# Nanobody mutations at the surface of RelE

The surface this nanobody covers is made of neighboring strands, their adjoining loops and a helical stretch near the target's C terminus. The target is the addiction module toxin RelE from an unclassified Acidobacteriota bacterium, and the sequence may be just one domain of it.

Target sequence: MHVVSHKAIRIFCREHPDASNGLNRWYKVAKRATWASFVEVKQSCNTADFVAPYIVFDVGGNQYRLIAEINFRRQVLFIRSIMTHKEYGKGAWKS

Starting nanobody (VHH): EVQLVESGGGLVQPGGSLRLSCAASGFTLSNYFMSWVRQAPGKGLEWVSYIIGSRGTTNYADSVKGRFTISRDNSKNTLYLQMNSLRAEDTASYYCARRKFFSNDYDVWGQGTLVTVSS

The predicted pose of the binder on its target:
Amino acid sequence: MHVVSHKAIRIFCREHPDASNGLNRWYKVAKRATWASFVEVKQSCNTADFVAPYIVFDVGGNQYRLIAEINFRRQVLFIRSIMTHKEYGKGAWKS
Amino acid sequence: EVQLVESGGGLVQPGGSLRLSCAASGFTLSNYFMSWVRQAPGKGLEWVSYIIGSRGTTNYADSVKGRFTISRDNSKNTLYLQMNSLRAEDTASYYCARRKFFSNDYDVWGQGTLVTVSS
Repeated sequence: MHVVSHKAIRIFCREHPDASNGLNRWYKVAKRATWASFVEVKQSCNTADFVAPYIVFDVGGNQYRLIAEINFRRQVLFIRSIMTHKEYGKGAWKS
Repeated sequence: EVQLVESGGGLVQPGGSLRLSCAASGFTLSNYFMSWVRQAPGKGLEWVSYIIGSRGTTNYADSVKGRFTISRDNSKNTLYLQMNSLRAEDTASYYCARRKFFSNDYDVWGQGTLVTVSS
């Protein structure tokens, strides 16, 4: 899929160097993927979660969450936010 | 059209148990960030528990952890709160609410159900 954007990953990894391996692995999988539905996303990433209208990925084991919006028809994935597991549980991030 | 309706509140003795229900209509519970929130008489709102998304990830406030359990039945589109080992400080109106994904705000509320813990 076309992932928008790798810059969000680079910025987050600068602040969280331990996330780098997990996020770069996720990026490689997402970039090569041709997911047509959330069911296919779960086949590739079995811990992925649907929280309308977003798909939430576990990254770096259970340490980080990547919040994405996917246009399956256009094959575009928008990275909306990357955060720690603790921040995700609080729900107080981007409005 | 989008509604949440709580039931199951009442009077219970300390150490007792209650199960609250929240029937949802107009949306699929398992696609959302759902919470139980309570308000003690004369106090502000206190978050109690949440369940998130199709995966069903849960968490609890420290004050209820180990005593309360959030669950849902997706076939009935109904959210539950099992409350065990109830204490006087659990006396409150209990609300189920749908959280906005990127905020601490809730965009759908039930009318609430009163729980009174009294000896």

Numbering runs sequentially along each chain and follows no antibody scheme. Both the structures and the binding changes described here are computed, not measured in the lab.

At the start, the binder's CDR1 lies against target F50 and A52, CDR2 reaches target D49, D58 and Y88, and CDR3 rests on nonpolar residues including target Y54 and I67. Each candidate is made from the best design so far, the incumbent, and compared with it.

## Y50G

Binder Y50, in CDR2, packs against target G89. Y50G is predicted to make binding stronger, and it is carried forward.

Glycine has no steady target contact, but binder F33 now meets target G91, binder I52 meets target G89, and binder T57 meets target Y88. Removing the ring probably lets its neighbors settle closer.

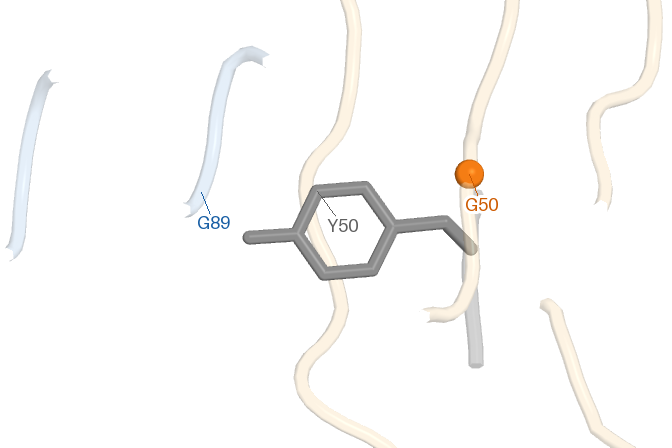
Y50G near target G89, with the old side chain in gray, the new one in orange and target residues in blue. Throughout, dashed lines are the polar contacts of just the one model drawn; a bond that most other predictions lack is treated as absent in the text.

## I52E

Binder I52, also in CDR2, sits against target V51, Y88, G89 and W93. There is reason to expect that I52E makes binding much weaker, so the incumbent stays.

The model cannot place this candidate with confidence. A carboxylate in these largely nonpolar surroundings would probably give up its water with little in return.

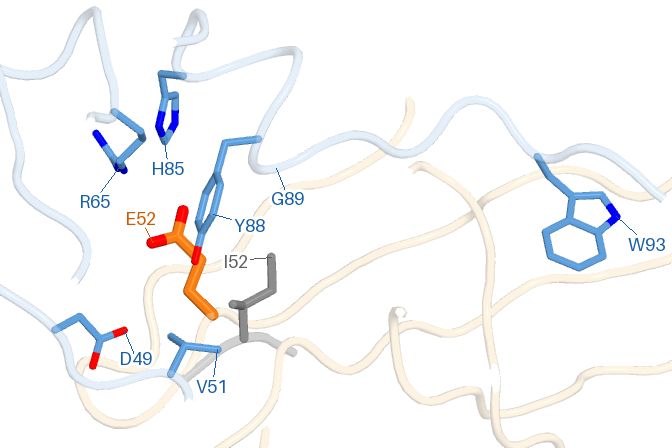
I52E with target V51, Y88, G89 and W93.

## F33L+I52E

Binder F33, in CDR1, touches target G91 and W93, while binder I52 has the same nonpolar neighbors as before. With F33L+I52E, the nanobody is likely a far poorer binder than the incumbent.

No reliable pose emerges. I52E does this by itself, so all that can be said of F33L is that it brings no rescue.

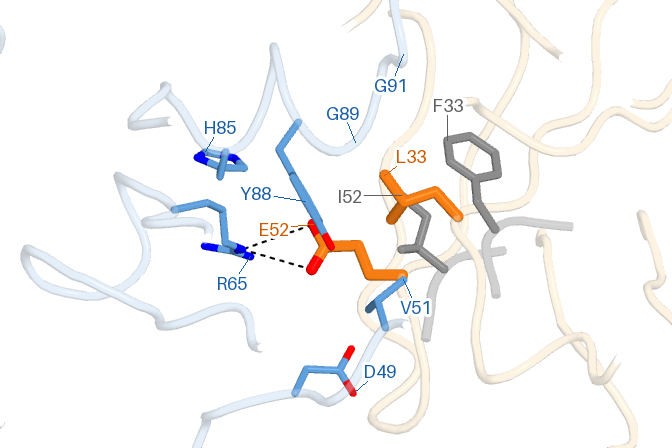
F33L+I52E with target V51, Y88, G89 and G91.

## F102K

Binder F102, in CDR3, lies among target Y54, I67, R80, S81, W93, K94 and S95. For the F102K candidate, the interface is predicted to bind far worse.

Its placement is uncertain. Lysine probably cannot replace the ring's broad nonpolar face, and it would bring positive charge near target R80 and K94.

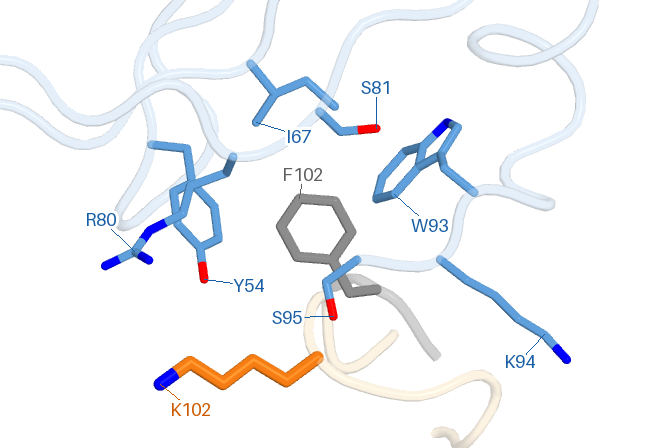
F102K overlaid on the incumbent's pose, with target Y54, I67, R80, W93 and K94.

## I52N+S54K+R99Y

Binder I52 occupies its nonpolar site, binder S54 in CDR2 hydrogen-bonds to target D49, and binder R99 in CDR3 packs against target G91 and bonds to its backbone. Together, these mutations are expected to weaken affinity sharply.

The complex has no dependable pose. A polar residue at 52 and the loss of the hydroxyl at 54 are both plausible causes, but no mutation is isolated.

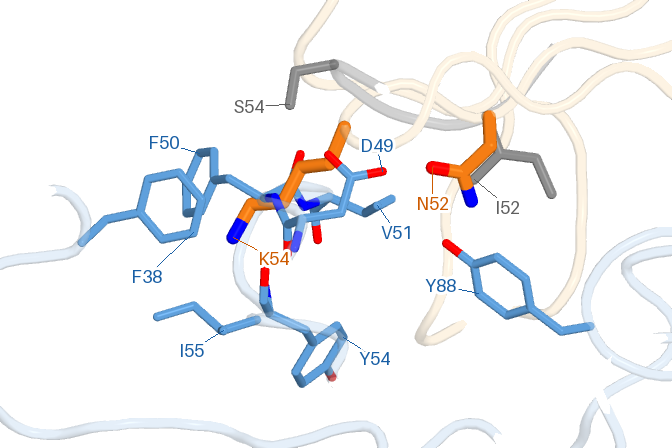
I52N and S54K overlaid on the incumbent's pose, with target D49, F50, V51 and Y88.

## I52R

This candidate changes only binder I52, the partner of target V51, Y88, G89 and W93. Judged against the incumbent, I52R confers greatly diminished binding in the prediction.

The model settles on no clear arrangement. Since arginine fares like glutamate, the site seems to dislike a long, charged side chain of either sign.

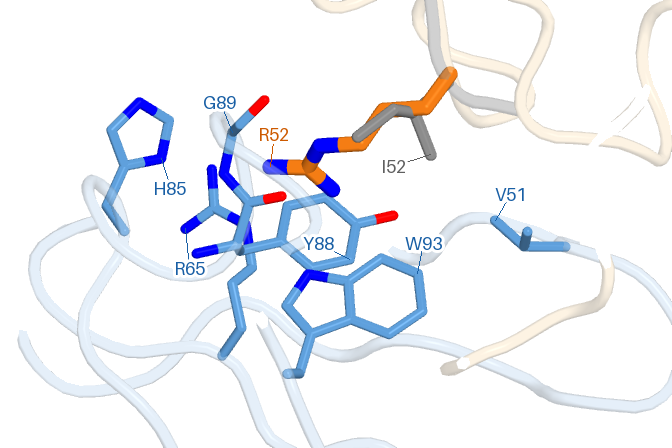
I52R overlaid on the incumbent's pose, with target V51, R65, Y88 and W93.

## R55T

Binder R55, in CDR2, forms a salt bridge with target D58, hydrogen-bonds with target T47 and D49 and packs against both. It also lies near the like charge of target R65. R55T is predicted to make binding much weaker.

No trustworthy pose is found. Threonine is short and neutral, and losing the salt bridge and packing probably outweighs any relief from repulsion.

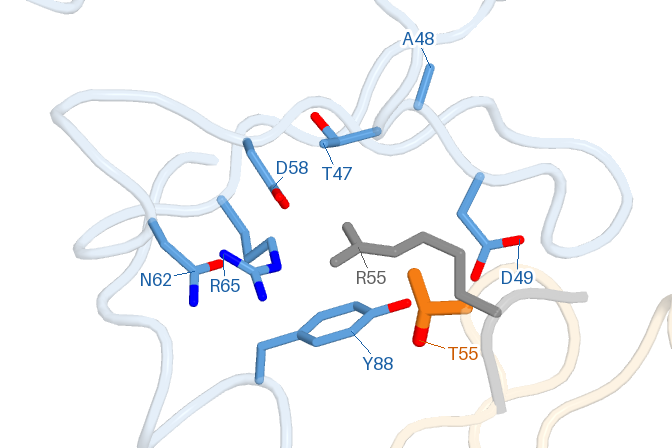
R55T overlaid on the incumbent's pose, with target T47, D49, D58 and R65.

## S54T

Binder S54 hydrogen-bonds to target D49 through both backbone and side chain. There is reason to expect that S54T makes binding neither stronger nor weaker, and the incumbent stays.

Threonine keeps these bonds and adds a backbone bond to target F50. Elsewhere, binder T57 loses target Y88 and binder F102 loses target W93, so gains and losses may cancel.

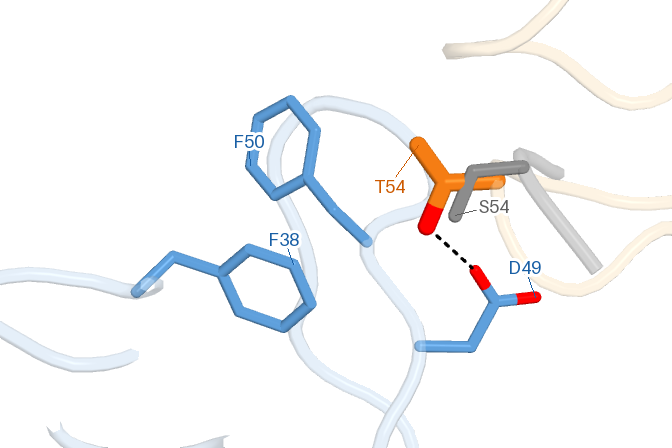
S54T with target F38, D49 and F50.

## G53D+S54A+F101M

In the binder, G53 of CDR2 grazes target D49, F50 and V51, and S54 bonds to target D49. F101 of CDR3 packs against target V51, Y54, I67 and W93. This candidate is likely a poorer binder than the incumbent.

Its pose is unresolved. Aspartate could repel target D49 and alanine lacks the hydroxyl, but their effects cannot be separated from that of methionine.

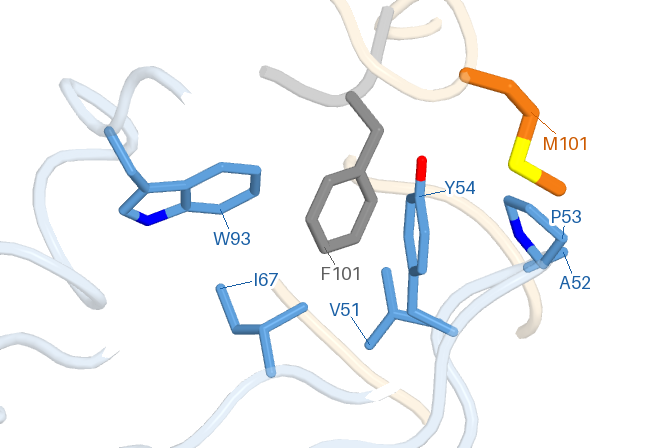
F101M overlaid on the incumbent's pose, with target V51, Y54, I67 and W93.

## F101L

Here binder F101 changes alone, in its site against target V51, Y54, I67 and W93. For the F101L candidate, the modelled interface binds better, and it becomes the incumbent.

Leucine keeps target V51 and Y54, trades target I67 and W93 for Y88 and A92, and gains a backbone-to-backbone hydrogen bond with target A52. A smaller side chain that is still hydrophobic may let the loop approach closely enough to form that bond.

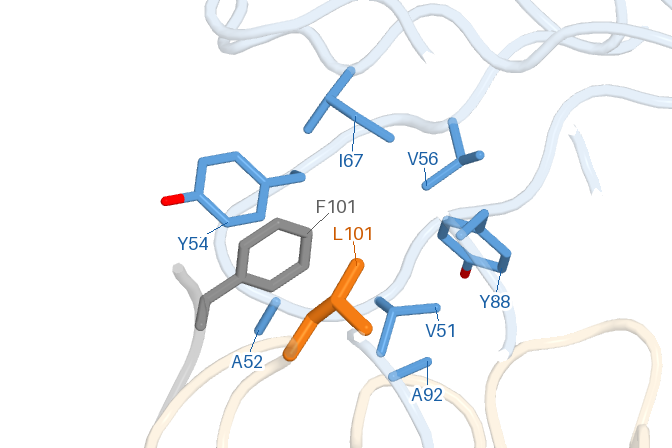
F101L with target V51, A52, Y54, Y88 and A92.

## S54T with L101 in place

Binder S54 still hydrogen-bonds to target D49. In this background, S54T is expected to weaken affinity greatly, and it is not kept.

Threonine makes the same bonds as serine, so the contacts do not explain the drop.

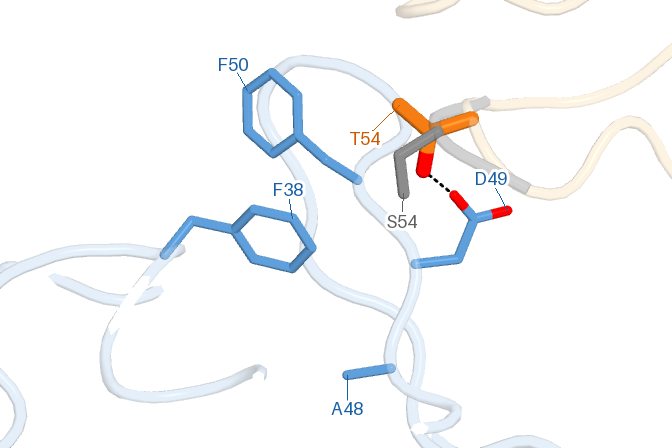
S54T with target F38, A48, D49 and F50.

## N59Y

Binder N59, in CDR2, rests against target W93. Judged against the incumbent, N59Y confers much diminished predicted binding.

The candidate cannot be positioned reliably. Tyrosine can pack well with tryptophan, but there may be too little room for a ring here.

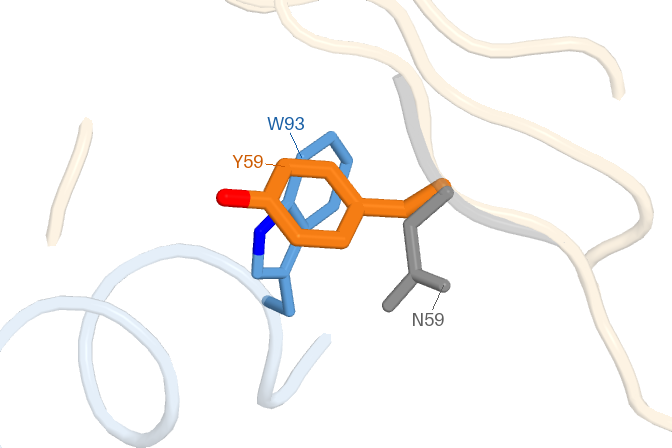
N59Y overlaid on the incumbent's pose, with target W93.

## G50D+T58S+L101P

Binder G50 and T58, both in CDR2, only brush target W93. Binder L101 packs against target V51, Y54, Y88 and A92 and bonds to the backbone of target A52. The combination is predicted to make binding far weaker.

There is no convincing pose. Proline restricts the backbone and lacks an amide hydrogen, while aspartate puts charge near a tryptophan. Either could matter, and no mutation is isolated.

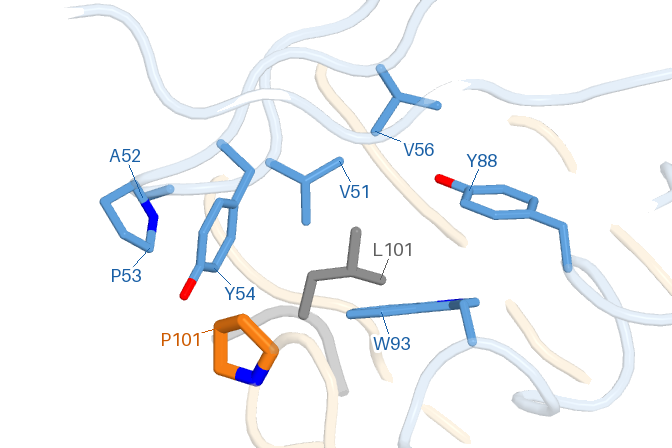
L101P with target V51, A52, Y54 and Y88.

## T57L

Binder T57, in CDR2, makes only glancing contact with target W93. There is reason to expect that T57L makes binding weaker, so it is dropped.

Leucine does pack against target W93, which leaves the loss unexplained by contacts. An added hydrophobic contact need not improve a design.

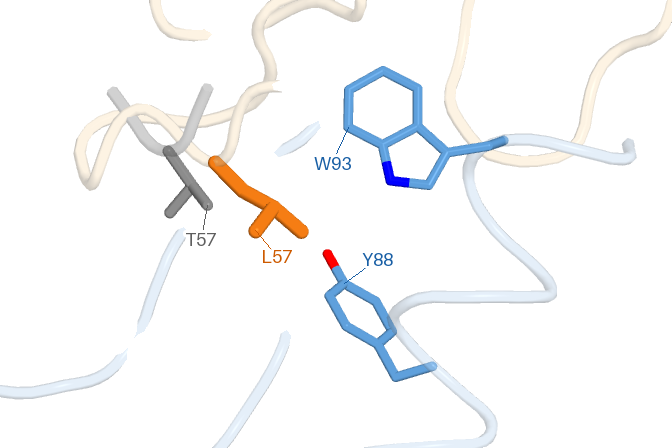
T57L with target Y88 and W93.

## N31F+I52V

Binder N31, in CDR1, packs against target F50 and shares a backbone hydrogen bond with target A52. Binder I52 now touches target V51 and W93. With N31F+I52V, the nanobody is likely a better binder than the incumbent, and both mutations are carried forward.

Both new residues keep the old partners. Binder F33 gains target A92, while binder R55 loses its packing against target D49. Phenylalanine may suit the aromatic target F50, and valine keeps position 52 compact and nonpolar, but the credit cannot be divided.

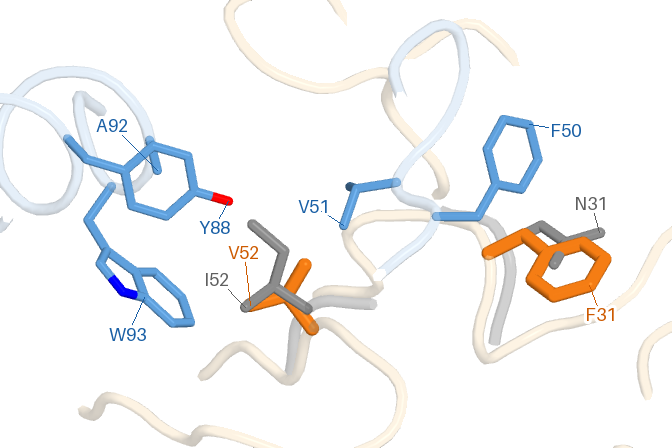
N31F+I52V with target F50, V51, A92 and W93.

## S54T with F31 and V52 in place

Binder S54 retains its hydrogen bonds to target D49. For this S54T candidate, the interface is computed to bind far worse, and the incumbent stays.

The bonds survive, and binder R55 gains contact with target D49. In CDR3, binder K100 loses target A52 and P53, and binder L101 trades target V51 for I67. That shift may contribute, though the earlier drop with S54T came without it.

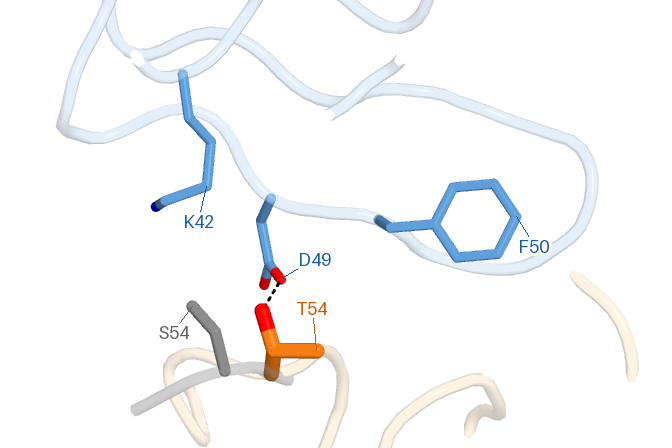
S54T with target K42, D49 and F50.

## Y32W+S54T+N104S

Binder Y32, in CDR1, packs against target A52, and binder S54 bonds to target D49. Binder N104, in CDR3, has no lasting target contact. Together, these mutations are expected to improve affinity, and all are carried forward.

Binder W32 stays on target A52, and binder S104 just reaches target S95. Binder T54 keeps target D49, packs against target F38, and bonds to the backbone of target F50 through both backbone and side chain. Binder R55 gains packing and a backbone bond with target D49.

S54T alone fares badly on the same incumbent, so one or both companions seem to matter, perhaps by changing how the loops sit.

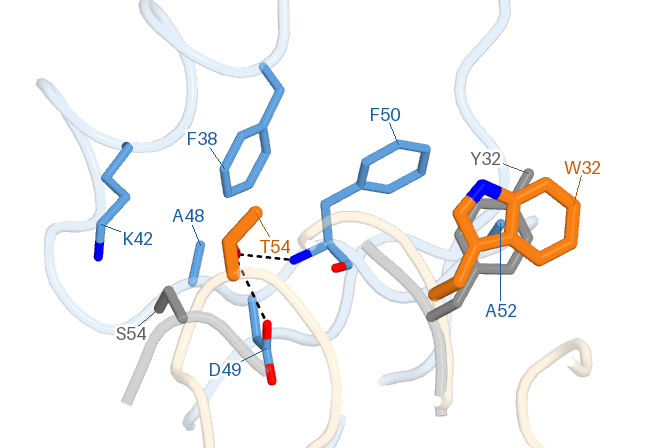
Y32W and S54T with target F38, D49, F50 and A52.

## G50L+G53W+N59K

Binder G50 lightly touches target W93, binder G53 skims target D49, F50 and V51, and binder N59 packs against target W93. Judged against the incumbent, G50L+G53W+N59K confers greatly diminished binding in the model.

No pose is well supported. Bulky residues in place of glycines probably crowd the interface, although the lysine may also contribute.

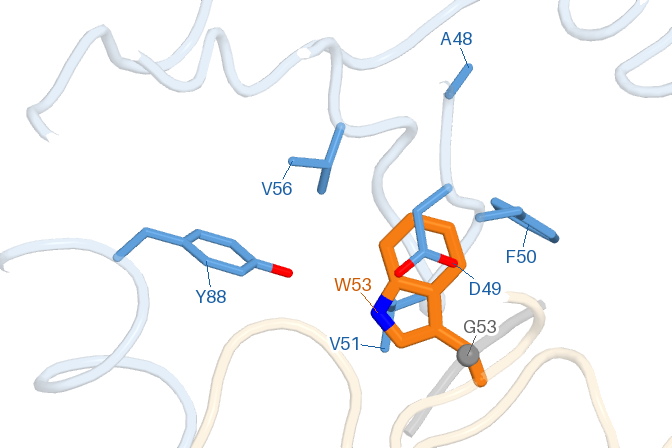
G53W overlaid on the incumbent's pose, with target D49, F50, V51 and Y88.

## The resulting design

The best design overall carries N31F+Y32W+Y50G+I52V+S54T+F101L+N104S. It is predicted to bind far better than the starting nanobody, and its interface is modelled with confidence.

Final sequence: EVQLVESGGGLVQPGGSLRLSCAASGFTLSFWFMSWVRQAPGKGLEWVSGIVGTRGTTNYADSVKGRFTISRDNSKNTLYLQMNSLRAEDTASYYCARRKLFSSDYDVWGQGTLVTVSS

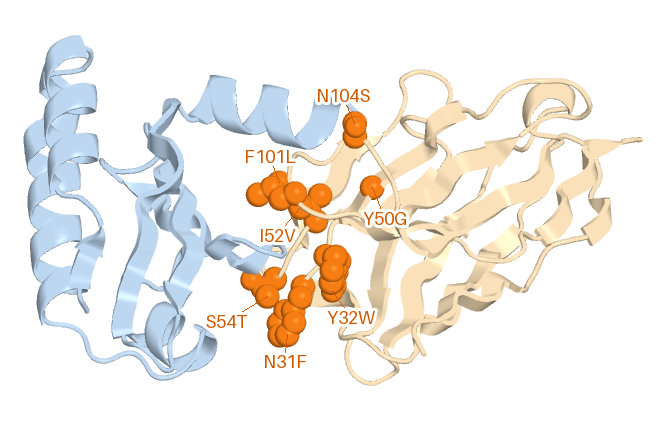
The whole final complex, with the target in pale blue, the binder in pale orange and side chains that differ from the start as orange spheres.

## What the predictions favor on RelE

The predictions favor hydrophobic packing held in register by hydrogen bonds along target residues 49 to 52. In the binder's CDR3, leucine is preferred to phenylalanine at 101, against target V51, Y54, Y88 and A92. The ring of binder F102 is worth keeping beside target Y54 and I67.

In CDR2, the models favor a compact hydrophobic residue at binder 52, isoleucine or valine, against target V51 and W93. Arginine at binder 55 supplies the salt bridge to target D58. A small hydroxyl side chain at binder 54 serves target D49, with threonine favored only alongside W32 and S104. Glycine is preferred to tyrosine at binder 50. In CDR1, aromatic residues at binder 31 and 32 fit against target F50 and A52, though each arrives only in combination.

The predictions argue against charge at binder 52, lysine at 102, threonine at 55, and the larger leucine at 57 or tyrosine at 59. Replacing binder G50 or G53 also looks risky, though that evidence comes only from combined mutations.